# Designing a minibinder for elongation factor P hydroxylase

The target is elongation factor P hydroxylase from Gammaproteobacteria.

Target sequence: MSHAYQDLIKIFNDTFFAEYNTKLELGNDEPIYLPADDAVPYHRIVFARGFYASAMHEIAHWCVAGPQRRLLEDFGYWYEPDGRTEQVQAEFEKVEIRPQAYEWILSLSAGFPFTVSCDNLNGDFEPDRLAFMAKVHQEVVRIFEQGIPPRVEQLSQALREFYQVPELQLCQFEVK

Starting binder: NLQEVIQFAAMIKSMKDQYKQLMKELAEAGASEKELKKVKKEFKRVMMVLLYQLDQMDEAVENQ

Predicted starting complex, target first:
């Protein structure tokens, strides 16, 4: 089955609009999360550039966001490789591990390939990518042991039903 | 507690509003696109850290 972002929009909105007053929509150049206001009385997850992976990435960050964060306008996440100091890379990794573990679960629930989004120090991209993916994998293991969080589980079930994907097994999550 | 989380979220919103005003003023003062991108990049990094902290605080309240 092909992966059209329009299907993901419908699945997300059908799953969450009634309970969370939140819709997924395509934007232009930059992703953003916009809380409800007088003009648009529902929250919007705006992804950029019409990529299925970009939409999934923004959804995963929304699934991490708690009630108070969901009341705030937030820059969306889209990744571009750039050089960062080791300290800035550590800050990025701390923030990104859980959202990308959710993204991996959701991507496999749709039968869609997952690739980590990471920054690296100039010049040594490949070893940093695998090390980061291993950290994300450890988080997936923890999630399976402790229980998949409710919003992730709800969307996983809806995705698997639409794409005809069986229940996920931990062995399907491979660091490559 | 919940009041501390709400106050922290309000501080973050105030910082975002101040950032938007600063960017407007810099553009009106003739700042280059490169200069504006630098300010935006640093602000995004700060917000990334603060929103992560907000979620940790939200999680702690939820677990009480």
């Amino acid at each position: 089955m092909s992966h059209a972002y329009q299907d993901l929009i419908k699945i997300f909105n059908d799953t969450f609009f009634a309970e969370y007053n939140t819709k997924l929509e395509l934007g232009n150049d930059e992703p953003i999360y916009l809380p409800a206001d007088d003009a648009v009385p529902y929250h919007r997850i705006v992804f950029a550039r019409g990529f299925y992976a970009s939409a999934m990435h923004e959804i995963a960050h929304w699934c991490v966001a708690g009630p108070q964060r969901r009341l705030l306008e937030d820059f969306g996440y889209w990744y571009e490789p750039d050089g960062r100091t080791e300290q800035v890379q550590a800050e990025f990794e701390k923030v990104e591990i859980r959202p990308q573990a959710y993204e991996w679960i959701l991507s496999l629930s749709a039968g869609f390939p997952f690739t980590v989004s990471c920054d690296n120090l100039n010049g040594d991209f490949e070893p940093d990518r695998l090390a980061f993916m291993a950290k994300v994998h450890q988080e997936v293991v923890r999630i399976f042991e402790q229980g998949i969080p409710p919003r992730v589980e709800q969307l996983s079930q809806a995705l698997r039903e639409f794409y005809q994907v069986p229940e996920l097994q931990l062995c399907q999550f491979e660091v490559k | 507690n919940l009041q501390e989380v709400i106050q922290f979220a309000a501080m973050i919103k105030s910082m975002k509003d101040q950032y938007k005003q600063l960017m407007k003023e810099l553009a009106e003062a003739g700042a280059s696109e490169k200069e504006l991108k630098k300010v935006k990049k640093e602000f995004k990094r700060v917000m990334m850290v603060l929103l992560y902290q907000l979620d940790q605080m939200d999680e702690a309240v939820e677990n009480q």

All structures and outcomes here are computed predictions, untested by experiment.

## Round 1: M48W

Might the binder mutation M48W be expected to weaken binding? Yes, poorer binding is predicted. M48, on the binder's second helix, rests against target E91, F92 and V95. Tryptophan only grazes target R84 and F92, and binder Y19 loses its contact with target F75. The rigid ring probably fits less well than a flexible chain. The starting design remains the template, the best so far, on which each round builds.

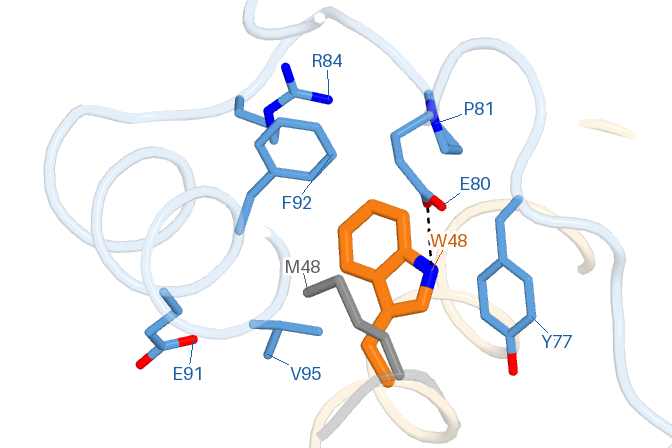
M48W near target E91, F92 and V95, with the old side chain gray, the new one orange and target residues blue. The close-ups each come from a single predicted structure, whose polar contacts are dashed; only those that persist from model to model count as bonds in the text.

## Round 2: L2S

What is the predicted effect of L2S on binding? Neutral. At the start of the first helix, leucine merely brushes target Q68, and serine makes no lasting contact. There seems to be little to lose here, and the template keeps L2.

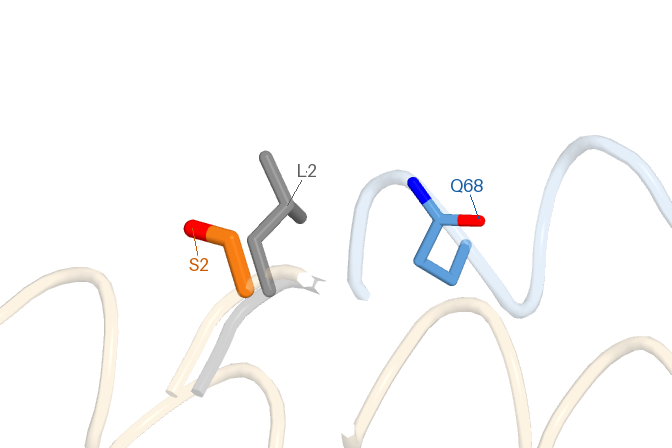
L2S beside target Q68.

## Round 3: K16I

Is K16I predicted to be favourable or unfavourable for binding? Favourable. On the first helix, K16 lies against target E73. Isoleucine meets target F75, while binder K13 gains contact with target L72. A branched hydrocarbon plausibly suits this loop's aromatic ring better than a charged chain. This variant becomes the template.

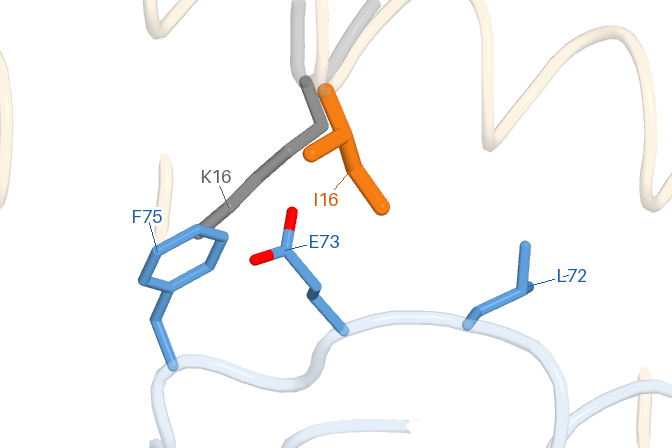
K16I with target L72, E73 and F75.

## Round 4: K13R and L54N

Should we expect K13R with L54N to bind more poorly? Yes, the prediction is worse. Arginine keeps the contact with target L72, but on the second helix, asparagine scarcely reaches target Q68 and R69, where leucine sat snugly. Binder D55 loses its hydrogen bond to the backbone of target G66, though binder I6 gains contact with target Q68. Position 54 is the likelier culprit, but this pair cannot prove it. Neither mutation is kept.

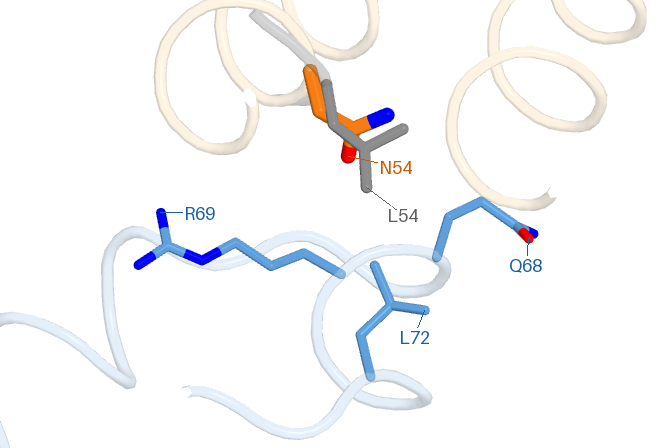
L54N with target Q68, R69 and L72.

## Round 5: M48K and L51F

What do M48K and L51F do to predicted binding? Nothing. Lysine trades methionine's packing on target Y77, E91, F92 and V95 for a salt bridge with target E96. One turn along the helix, phenylalanine keeps leucine's contacts with target R69 and D74 and adds L72. Gains and losses may cancel, and the template stands.

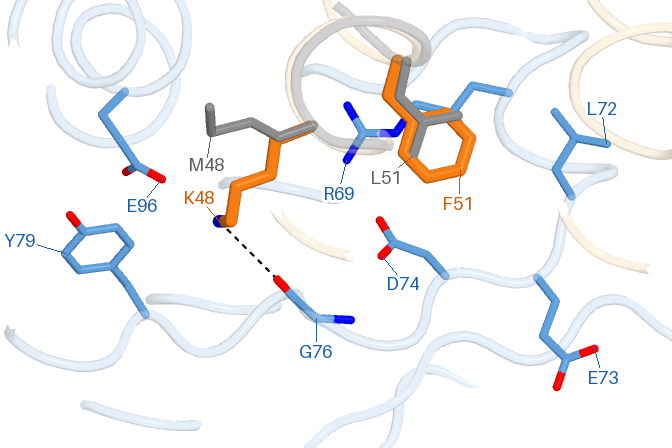
M48K and L51F with target R69, L72, D74 and E96.

## Round 6: K44S and L54F

Do K44S and L54F together look favourable or unfavourable? Unfavourable, by prediction. On the second helix, K44 forms a salt bridge with target E30 and lies against target F75 and Y77. The short serine retains only Y77. F54 touches target Q68 and R69, as leucine did. Elsewhere, binder F43 shifts from target F75 to Y77, and binder D17 approaches the like-charged target E73. Losing lysine's reach and charge may matter, but either mutation could be responsible. Both are dropped.

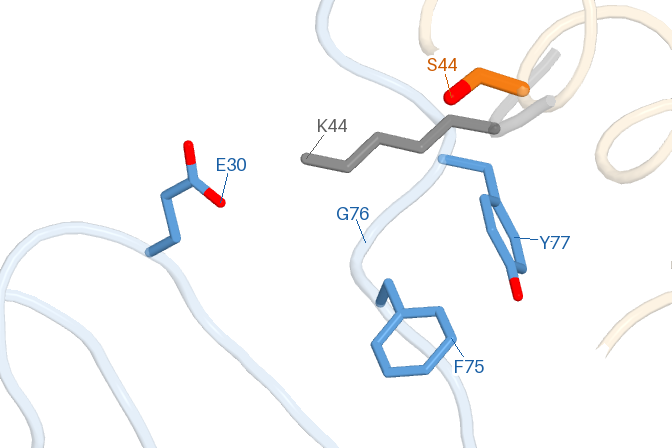
K44S with target E30, F75 and Y77.

## Round 7: K41N

Might K41N be expected to loosen binding? No, it should be similar. K41, on the second helix, lies against target E80 and forms a salt bridge with target D82, whereas asparagine only skims E80. That bridge appears dispensable, perhaps because water competes for the charges. The template is unchanged.

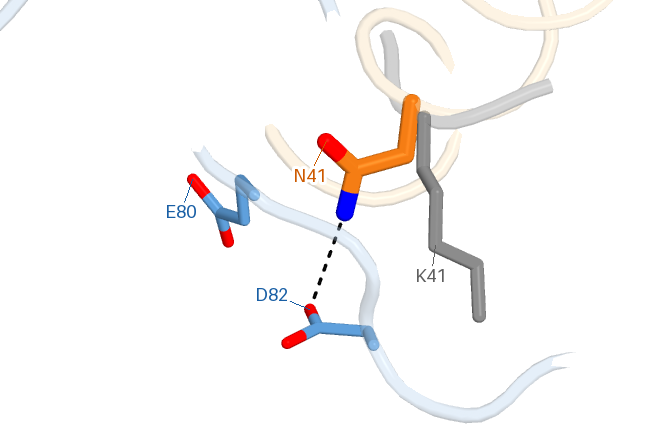
K41N with target E80 and D82.

## Round 8: L54N

What verdict describes the predicted effect of L54N alone? Negative. Leucine's packing against target Q68 and R69 again dwindles to a glancing touch. This mutation is therefore enough to do harm without K13R, probably because a small polar amide covers those side chains poorly. L54 stays.

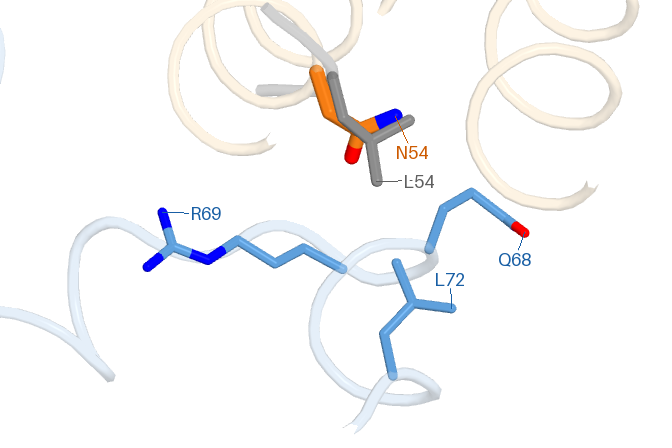
L54N on its own, with target Q68, R69 and L72.

## Round 9: K20F and E62F

Would K20F with E62F be predicted to help or hinder binding? Hinder. On the first helix, F20 rests on target E73 and F75 but cannot replace lysine's salt bridge with E73. Near the end of the second helix, F62 settles on target P67, which glutamate hardly reached. Binder I16 loses target F75, and binder K44 loses its bridge to target E30. The new rings may disturb more than they add, though we cannot separate their effects. Neither is kept.

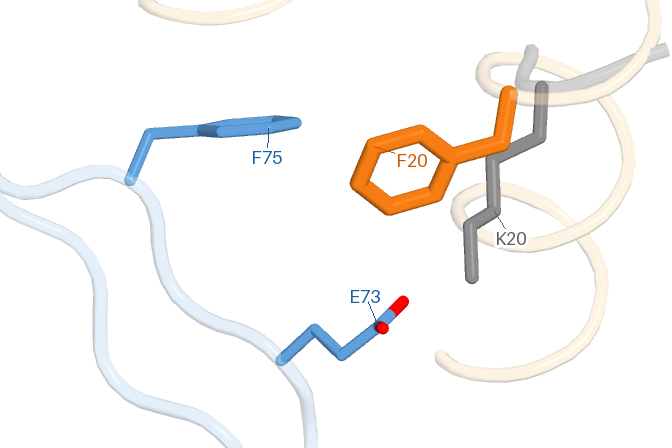
K20F with target E73 and F75.

## Round 10: E59R

Is E59R expected to bind more poorly? No, about equally. Late in the second helix, E59 forms a salt bridge with target R98. Arginine lies against R98 instead, bringing like charges together. Packing may offset the repulsion, or the bridge may be worth little. The template retains E59.

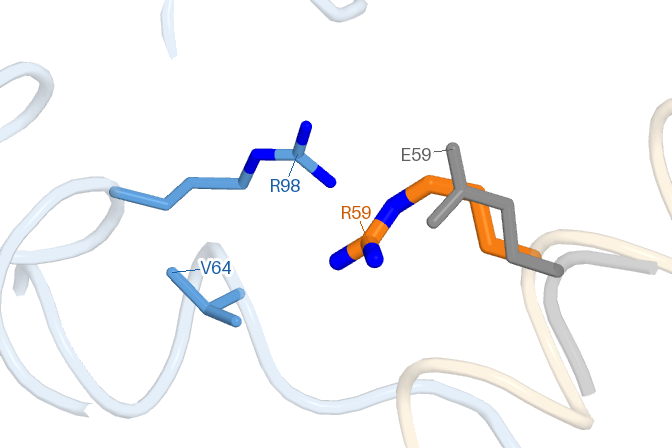
E59R with target V64 and R98.

## Round 11: K41Y

And the predicted effect of K41Y? Neutral. Tyrosine gives up the salt bridge to target D82 and spreads across target W78, Y79, E80 and P81. Together with round 7, this suggests a tolerant position where broader contact earns little. K41 stays.

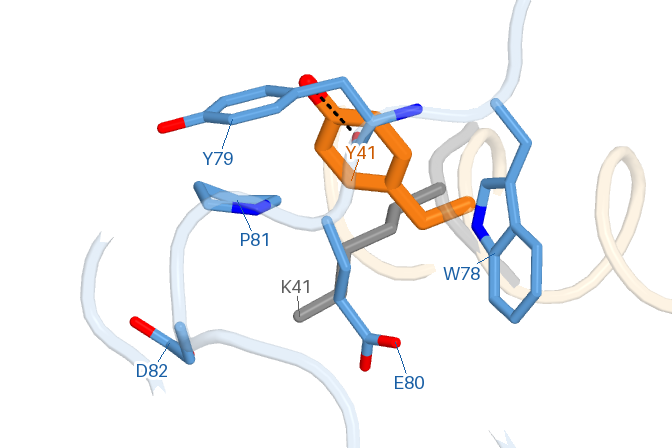
K41Y with target W78, Y79, E80, P81 and D82.

## Round 12: D55S

Does D55S come out as favourable or unfavourable? Favourable for predicted binding. On the second helix, D55 touches target A65 and R69, hydrogen-bonds to the backbone of G66 and forms a salt bridge with R69. Serine makes just a hydrogen bond to R69. These contacts do not explain the gain, but the variant becomes the template.

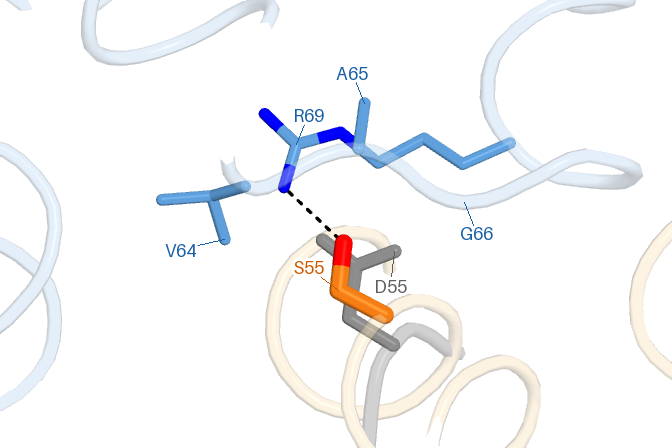
D55S with target V64, A65, G66 and R69.

## Round 13: K13F and S55F

Might K13F with S55F be expected to bind less well? Yes, far less. In the template, K13 lies against target L72 and S55 hydrogen-bonds to target R69. The variant cannot be placed on the target with any confidence, so its contacts are unknown. A ring at 55 may be too large for the space beside R69, but K13F could also be at fault. Both are discarded.

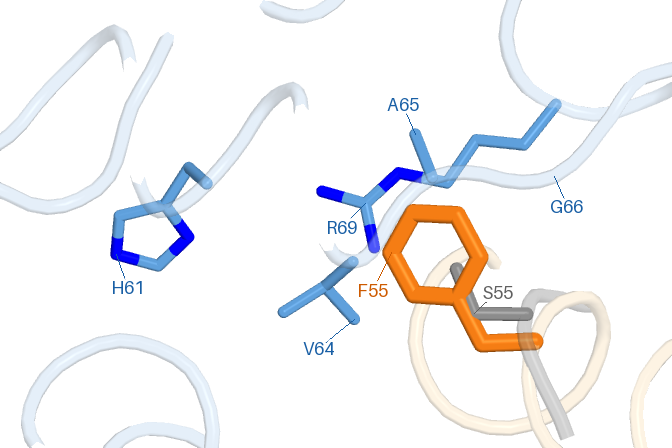
S55F, with the variant laid onto the earlier design's pose, near target V64, A65, G66 and R69.

## Round 14: S55D and D58E

How would one word sum up the prediction for S55D with D58E? Positive. The restored aspartate touches target V64 and R69 and regains the salt bridge to R69. A turn further on, E58 keeps what D58 had: packing on target G66, P67 and Q68, and hydrogen bonds to the backbone of Q68 and R69. Binder K44 gains a hydrogen bond to the backbone of target F75, while binder L54 loses target Q68.

This variant becomes the template. It differs from the round 3 template only by D58E, which suggests that glutamate's extra reach helps, at least alongside D55.

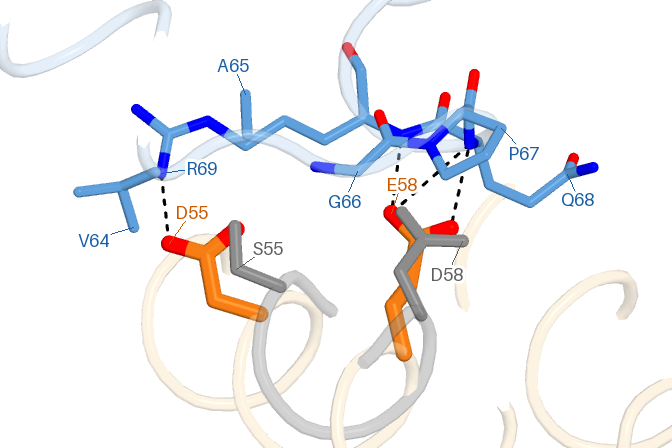
S55D and D58E with target V64, G66, P67, Q68 and R69.

## Round 15: L51F

Is L51F alone predicted to be favourable or unfavourable? Neither; it looks neutral. Both side chains lie against target R69 and D74, and the ring also reaches target L72. Either hydrophobic residue seems adequate, so L51 stays.

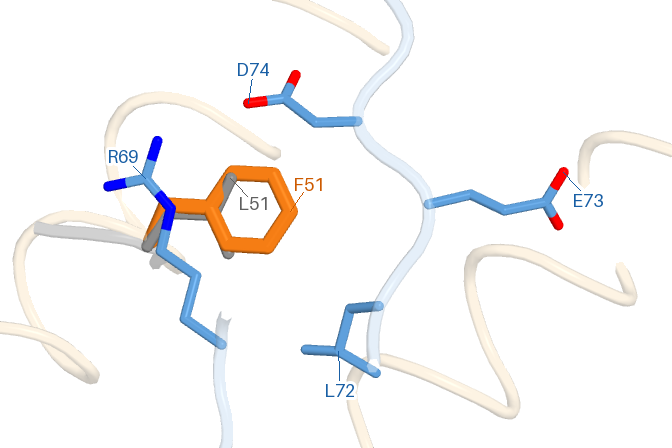
L51F with target R69, L72 and D74.

## Round 16: R45K

Should we expect weaker binding from R45K? No, it should be much the same. On the second helix, arginine rests on target V88, while lysine keeps the charge but only brushes target Y77. The V88 contact apparently matters little, and the template is unchanged.

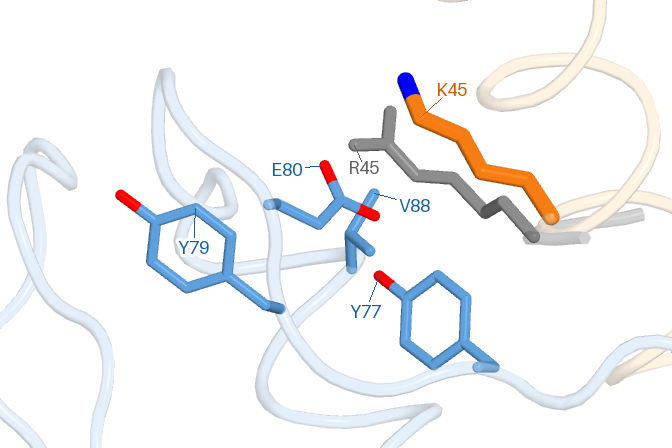
R45K with target Y77 and V88.

## Round 17: M48K and L51F

What, is the predicted effect of M48K and L51F on the present template? Neutral. Methionine's packing on target F92 and V95 gives way to faint contact with these and Y77, this time without a bridge to target E96. F51 again adds target L72, and binder R45 loses target V88. Since L51F alone is neutral, lysine seems tolerable at 48. Neither mutation is kept.

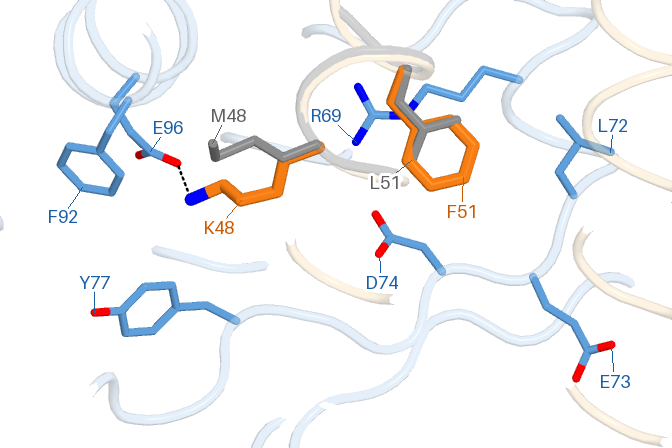
M48K and L51F with target R69, L72, D74, Y77 and F92.

## What this target wants

The best design comes from round 14 and carries K16I and D58E. It is predicted to bind far better than the starting design, with a confidently modelled interface.

Final binder: NLQEVIQFAAMIKSMIDQYKQLMKELAEAGASEKELKKVKKEFKRVMMVLLYQLDQMEEAVENQ

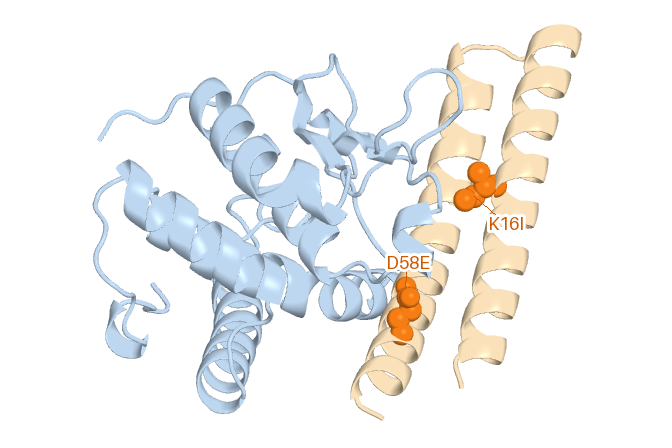
The whole final complex, with the target pale blue, the binder pale orange and side chains that differ from the start as orange spheres.

The predictions favour hydrophobic cover for the target loop from L72 to F75, with isoleucine at binder position 16 joining I12, Y19 and F43. Binder K20 and K44 pair with target E73 and E30 and seem worth keeping, although each was replaced only alongside another mutation.

Against the target stretch from G66 to R69, the predictions favour leucine at binder 54, a small polar or acidic residue at 55, and glutamate at 58 paired with D55. Position 51 accepts leucine or phenylalanine, and 48 appears to suit a flexible chain near target F92 and V95. Binder positions 2, 41, 45 and 59 tolerate the changes tried.

The predictions argue against tryptophan at 48 and asparagine at 54. Phenylalanine at 13, 20, 54, 55 or 62 also calls for caution, above all 13 and 55 together, though each was tried only as part of a pair.